The target is Coenzyme Q-binding protein COQ10 START domain-containing protein.

Target sequence: MPAYSETKRLPYSADQMYDLVADVANYPKFLPWTAAARIKSVDDMGDHSVMMADLVVSFKVFREKFGSRVLLWPKARKIETAYIDGPFKYLESTWLFSDAEGDCDVHFEVDFEFRNKLLQGAAGMFFTQAMQTIVRAFERRAAELYGS

Starting minibinder sequence: EEYFTDDDSLYLLEDDLSVMFIGNKLIIMYLDENDEVNFFVLDKKKGISYFQDKNGNRIKVSKSLGKELFKRAYKKLKNSPDFDRLKEFIKLVQ

A model of the two together, with the target as the first chain:
């Protein structure tokens, strides 16, 4: 099953990169294949928040909603996503943002499997390119928001 | 090089048949007799078609399989926004 892990240094602060990725409601403005994002709730647990969000993935006539539980750890600068419902058998992801001498080491990892065997086959064929496209979109957005 | 464009699309046609348009390629994804995913790739830029397993290895199949898969996709996509695009690949099914 596909698992992806990457760490990349970007010329922004860890707080800046954390804030960008935590702003799930804005994903449709810049992420590929993301038609809509809805934040259903955000519950403050003190040392973290729990966000319930729906994303609509759209690729021409392919259109699927998936729901997720997002754990937001602002002090650790970590974002964890657990799958609730949608087209996956499972999906787990983690973002970790670490200060690196004025820059940020952005760590992203994801592991998922689709219920549909043909979708899973497509994911296996294009997985790296798809993940790179998503990461690049975040990089472009960071430059828009924080670049000088 | 950029692999994904605004014109790319994915169609889940049947439990054992899906179609993807990516750039100059049409990719028909199907399940073989062992319930394994294989790919019929039609490349308009290179003017070729071929079959590939899930591990990326080229495989040899009968030419009738490609015609059968394309015919199934053709029927299912008749009313889709990509029907004209699908027809551009007819020559490569041979």
């Amino acid at each position: 099953m596909p698992a992806y892990s990457e760490t990349k240094r970007l010329p922004y602060s860890a707080d800046q990169m954390y804030d960008l990725v935590a702003d799930v409601a804005n994903y449709p403005k810049f992420l590929p294949w993301t038609a809509a994002a809805r934040i259903k709730s955000v519950d403050d647990m003190g040392d973290h928040s729990v966000m319930m969000a729906d994303l609509v993935v759209s690729f021409k006539v392919f259109r699927e909603k998936f729901g997720s539980r997002v754990l937001l750890w602002p002090k650790a600068r970590k974002i964890e996503t657990a799958y609730i419902d949608g087209p996956f058998k499972y999906l787990e992801s983690t973002w970790l943002f670490s200060d690196a001498e004025g820059d940020c080491d952005v760590h992203f990892e994801v592991d998922f499997e689709f219920r549909n065997k043909l979708l899973q086959g497509a994911a296996g064929m294009f997985f790296t390119q798809a993940m790179q496209t998503i990461v690049r979109a975040f990089e472009r957005r960071a430059a828009e928001l924080y670049g000088s | 090089e950029e692999y994904f464009t605004d014109d790319d699309s994915l169609y889940l046609l049947e439990d054992d048949l899906s179609v993807m348009f990516i750039g100059n390629k049409l990719i028909i994804m199907y399940l073989d007799e062992n319930d394994e995913v294989n790919f019929f790739v039609l490349d308009k830029k290179k003017g070729i078609s071929y079959f590939q397993d899930k591990n990326g290895n080229r495989i040899k199949v009968s030419k009738s399989l490609g015609k059968e898969l394309f015919k199934r996709a053709y029927k299912k996509l008749k009313n889709s926004p990509d029907f004209d695009r699908l027809k551009e690949f007819i020559k490569l099914v041979q």

All structures and binding effects here are model predictions, so experiments might show something different.

The first variant carries M29I, on the binder's third strand, where the methionine rests against target A122. The resulting complex is predicted to be tighter than the starting one. The isoleucine keeps A122 and also reaches target L118, which binder V37 gives up. A β-branched side chain probably suits this strand and brings hydrophobic surface closer to L118. The mutation is carried forward.

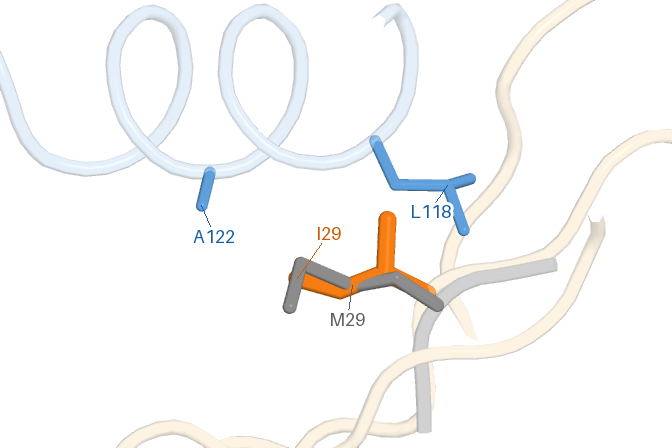
M29I beside target L118 and A122, with the old side chain gray, the new one orange and target residues blue. The close-ups each come from a single predicted structure, whose polar contacts are dashed; the text counts only contacts that most of the models share.

D16A removes the carboxylate from a binder loop residue that only grazes target L118. In terms of predicted binding, it is a large step backward from the best design so far. The binder can no longer be placed with confidence. So slight a contact does not explain this, though the aspartate may help shape its loop.

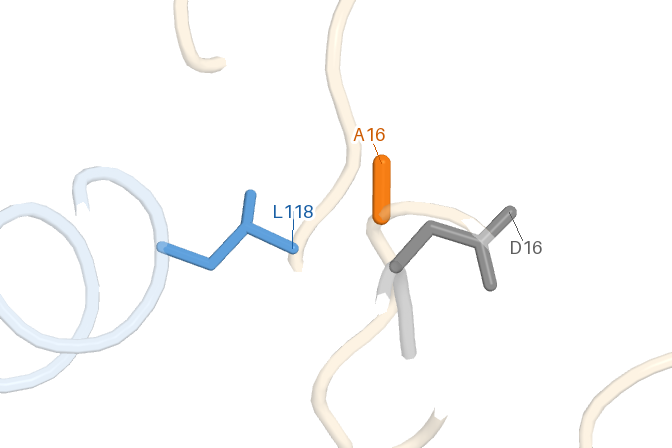
D16A with target L118.

L12F enlarges a leucine on the first strand that lies against target F62. With it, the binder is expected to bind far less avidly. The phenylalanine touches target F62 and L119, and binder D6 gains a backbone hydrogen bond to target K60, but binder L10 loses F62. The ring may be crowding its neighbor out of a more useful contact.

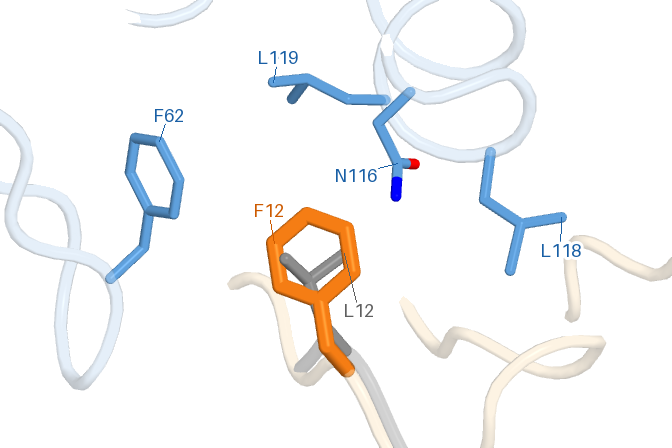
L12F among target F62, N116, L118 and L119.

E14R, on the first strand, and D16W, in the following loop, replace two acidic residues that each just brush target L118. The complex is predicted to be much looser than that of the best design so far. No reliable binding mode emerges. Losing D16 could be enough, given the alanine result, but the share due to E14R is unknown.

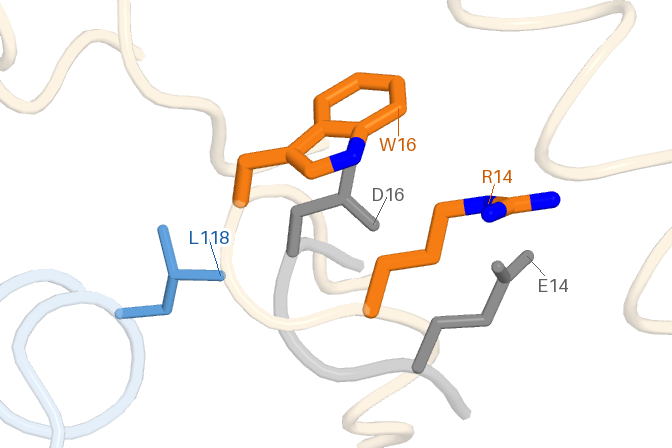
E14R and D16W with target L118.

D8S changes a loop residue lying on target F59, while D35I changes a fourth-strand residue with a backbone hydrogen bond to target K117. For modelled binding, the pair is a major setback. The hydrogen bond survives, but the serine leaves F59 and only skims target K60. Despite some gains elsewhere, binder L10 and I22 lose target F62 and F126, respectively. Poorer packing on these aromatics is a plausible cause, though neither mutation is tested alone.

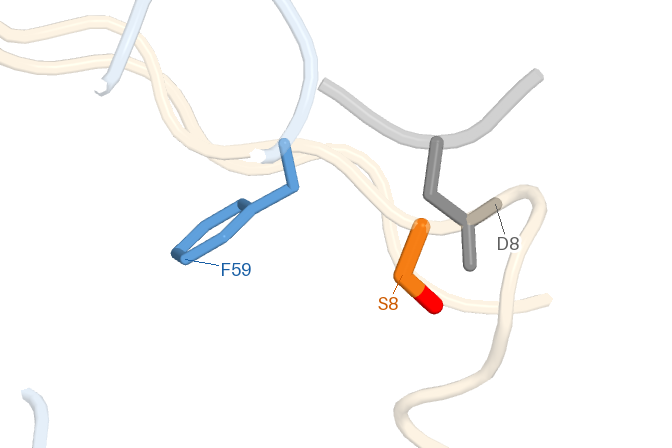
D8S with target F59.

S18E puts a glutamate on the second strand, where the serine sits against target L118. The binder is predicted to hold the target far more weakly, and it finds no convincing pose. A longer, charged side chain probably fits badly against the leucine, where it would have to shed water.

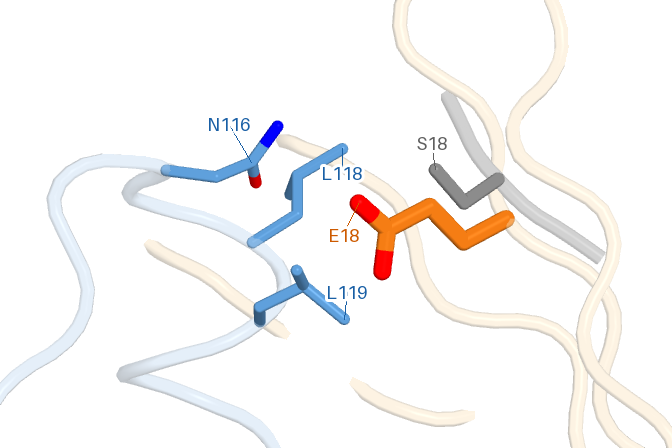
S18E near target N116, L118 and L119.

L10S replaces the first-strand leucine that spans target F59 and F62. The computed complex is far looser than with the best design so far, and its arrangement is uncertain. A small polar serine presumably cannot cover the two rings as leucine does.

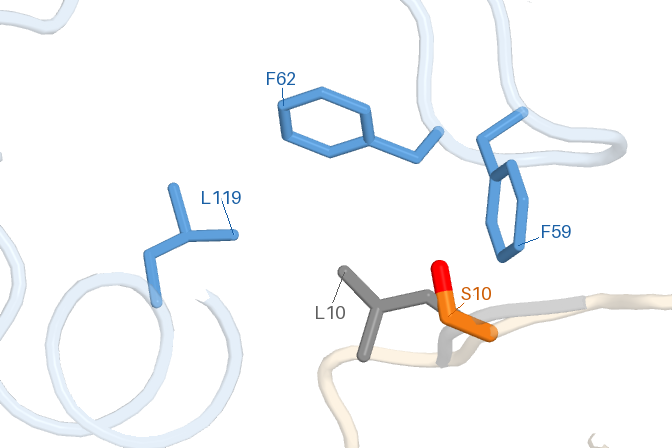
L10S with target F59, F62 and L119, the variant overlaid on the earlier design's pose.

F4H and D6I both alter the binder's N-terminal loop. F4 nestles among target W33, F126, Q129, A130 and T133, whereas D6 hardly reaches target K60. Predicted binding takes a large step backward. The histidine makes no lasting contact, the isoleucine only grazes target Q129, and the binder shifts, with its Y3, L10 and I27 all losing contacts. Histidine may be too polar for this site, although D6I could also contribute.

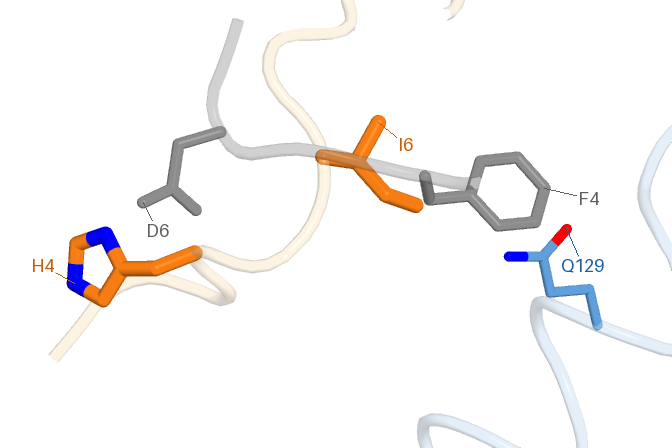
F4H and D6I with target Q129, the old binder overlaid on the new pose.

F39I replaces a fourth-strand ring lying over target G121 and M125. The binder is expected to bind much as before. The isoleucine touches target A122 and M125, and binder Y3, L10 and V37 gain contacts, while binder F4, I22 and I27 lose target F126. The gains and losses may simply cancel, and F39 stays.

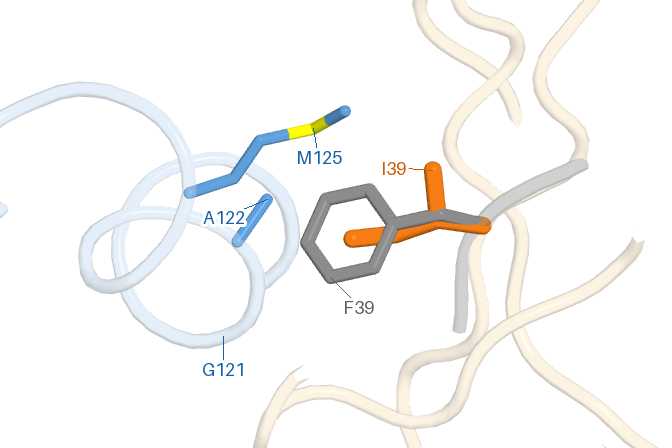
F39I against target G121, A122 and M125.

F4L changes only the loop phenylalanine seated by target W33 and F126. This complex is predicted to be much looser than that of the best design so far. Leucine keeps most of the same partners but misses target T133, and binder Y3, L10 and I27 lose target Q129, F62 and F126, respectively. Hydrophobicity alone seems insufficient, and the size and flatness of the phenyl ring may help seat the surrounding interface.

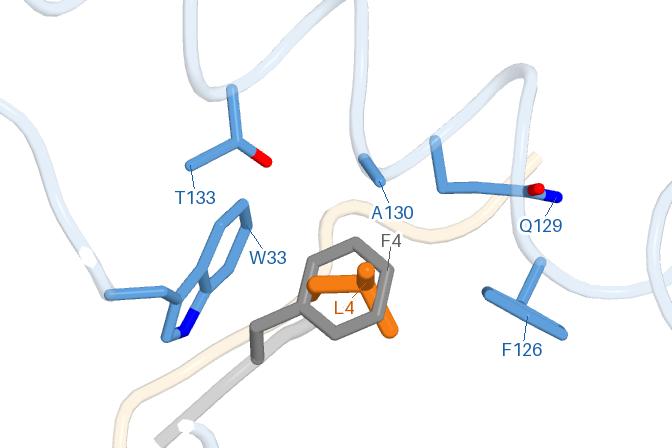
F4L among target W33, F126, Q129, A130 and T133.

V61K changes the binder's own V61, a loop residue with no persistent target contact. With it, the binder is predicted to bind more avidly. The lysine does not engage the target either, although binder I22 now meets target F59. The contacts offer no direct explanation, so the effect may run through the binder's fold. V61K joins M29I in the best design so far.

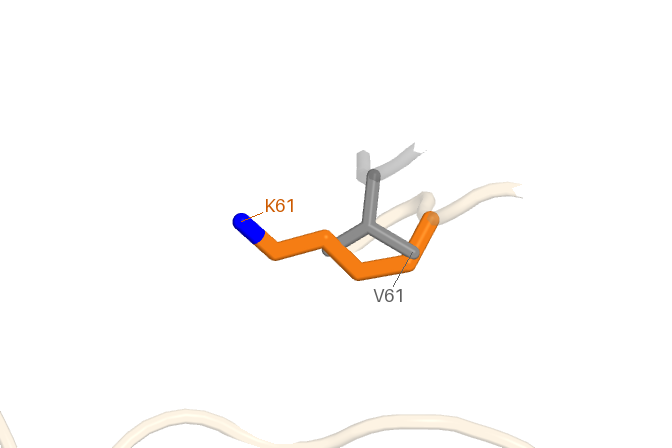
V61K on the binder, with no target residue near enough to draw.

D8M and D82E alter two loop aspartates, the first resting on target F59 and the second forming a salt bridge with target K60. In predicted binding, the pair falls far behind the best design so far. The methionine keeps F59 and adds target F126, but the glutamate loses the salt bridge. Binder Y3 also loses target F126 and Q129, and binder F4 loses target W33. Either the broken bridge or a displaced N-terminal loop could be responsible.

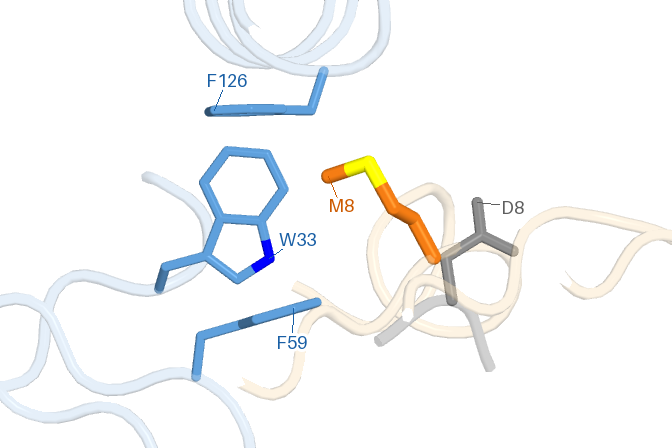
D8M with target W33, F59 and F126, the old binder overlaid on the new pose.

Y3D replaces a loop tyrosine lying on target F126 and Q129, and S18A trims the serine against target L118. The modelled complex is tighter than with the best design so far. The aspartate forms a salt bridge with target R136, and the alanine keeps L118. The charge pair, a less polar surface facing the leucine, or both may account for the gain. The two mutations are kept together.

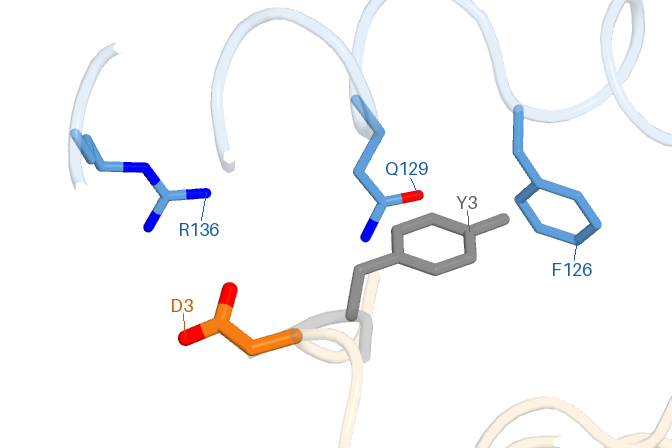
Y3D with target F126, Q129 and R136.

I29V shortens the isoleucine touching target L118 and A122, and N55D changes a loop residue with no stable target contact. For predicted binding, this is neither a clear gain nor a clear loss. The valine keeps only L118, and binder D35 loses its salt bridge to target K117. This fits the idea that branching and contact with L118 matter most at position 29, although N55D could mask a cost. Neither mutation is kept.

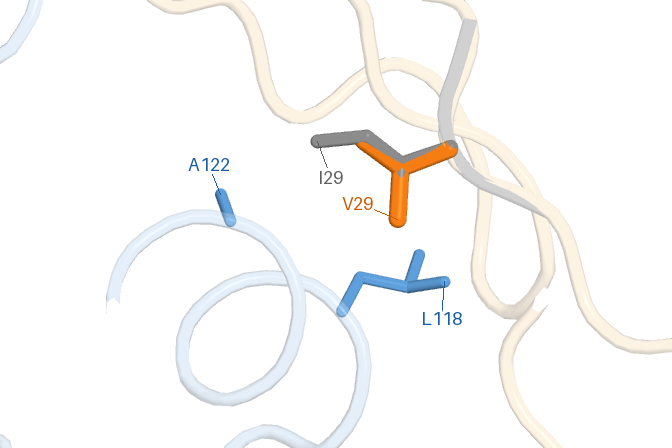
I29V beside target L118 and A122.

L31I swaps the third-strand leucine against target K117 and L118 for its isomer. The binder is expected to bind about as well as before. Isoleucine touches the same residues, suggesting that either shape fits here, and L31 stays.

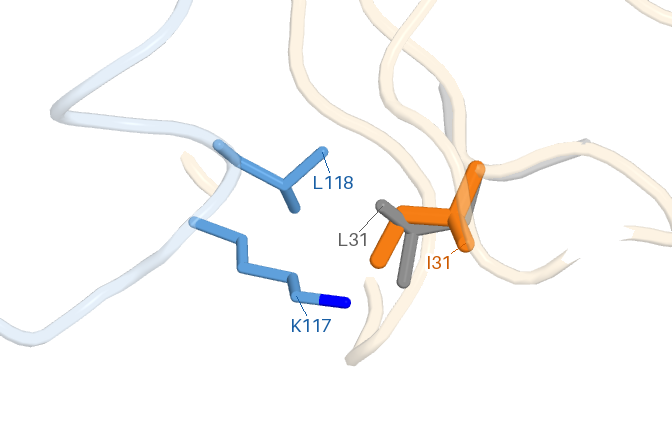
L31I beside target K117 and L118.

The best design overall carries Y3D, S18A, M29I and V61K. It has a confidently modelled interface and is predicted to bind far better than the starting design.

Its sequence: EEDFTDDDSLYLLEDDLAVMFIGNKLIIIYLDENDEVNFFVLDKKKGISYFQDKNGNRIKKSKSLGKELFKRAYKKLKNSPDFDRLKEFIKLVQ

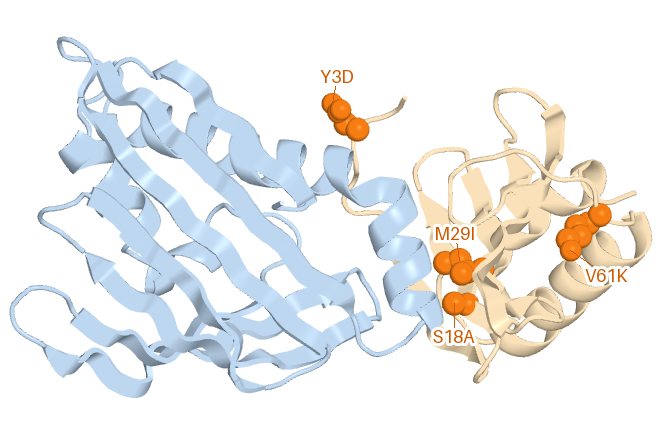
The whole final complex, with the target pale blue, the binder pale orange and the side chains that differ from the start as orange spheres.

For this target, the predictions favor a hydrophobic sheet face bordered by acidic loops. On the binder, they call for phenylalanine at position 4 against target W33 and F126, and leucines at 10 and 12 over the target's F59 and F62 patch. Binder M20, I22 and I27 also cover target F126, though none is varied here. Facing target L118, a small residue suits position 18 and a β-branched one suits 29, while 31 and 39 both tolerate isoleucine.

Around that core, the favored design pairs binder D3, D35 and D82 with target R136, K117 and K60, respectively, although no variant isolates the worth of a single bridge. It also retains its own D8 and D16 and carries lysine at 61, off the interface. The changes to avoid, by these predictions, are a smaller or more polar side chain at 4 or 10, an aromatic ring at 12, a long charged residue at 18, and loss of the aspartate at 16, however little it touches the target.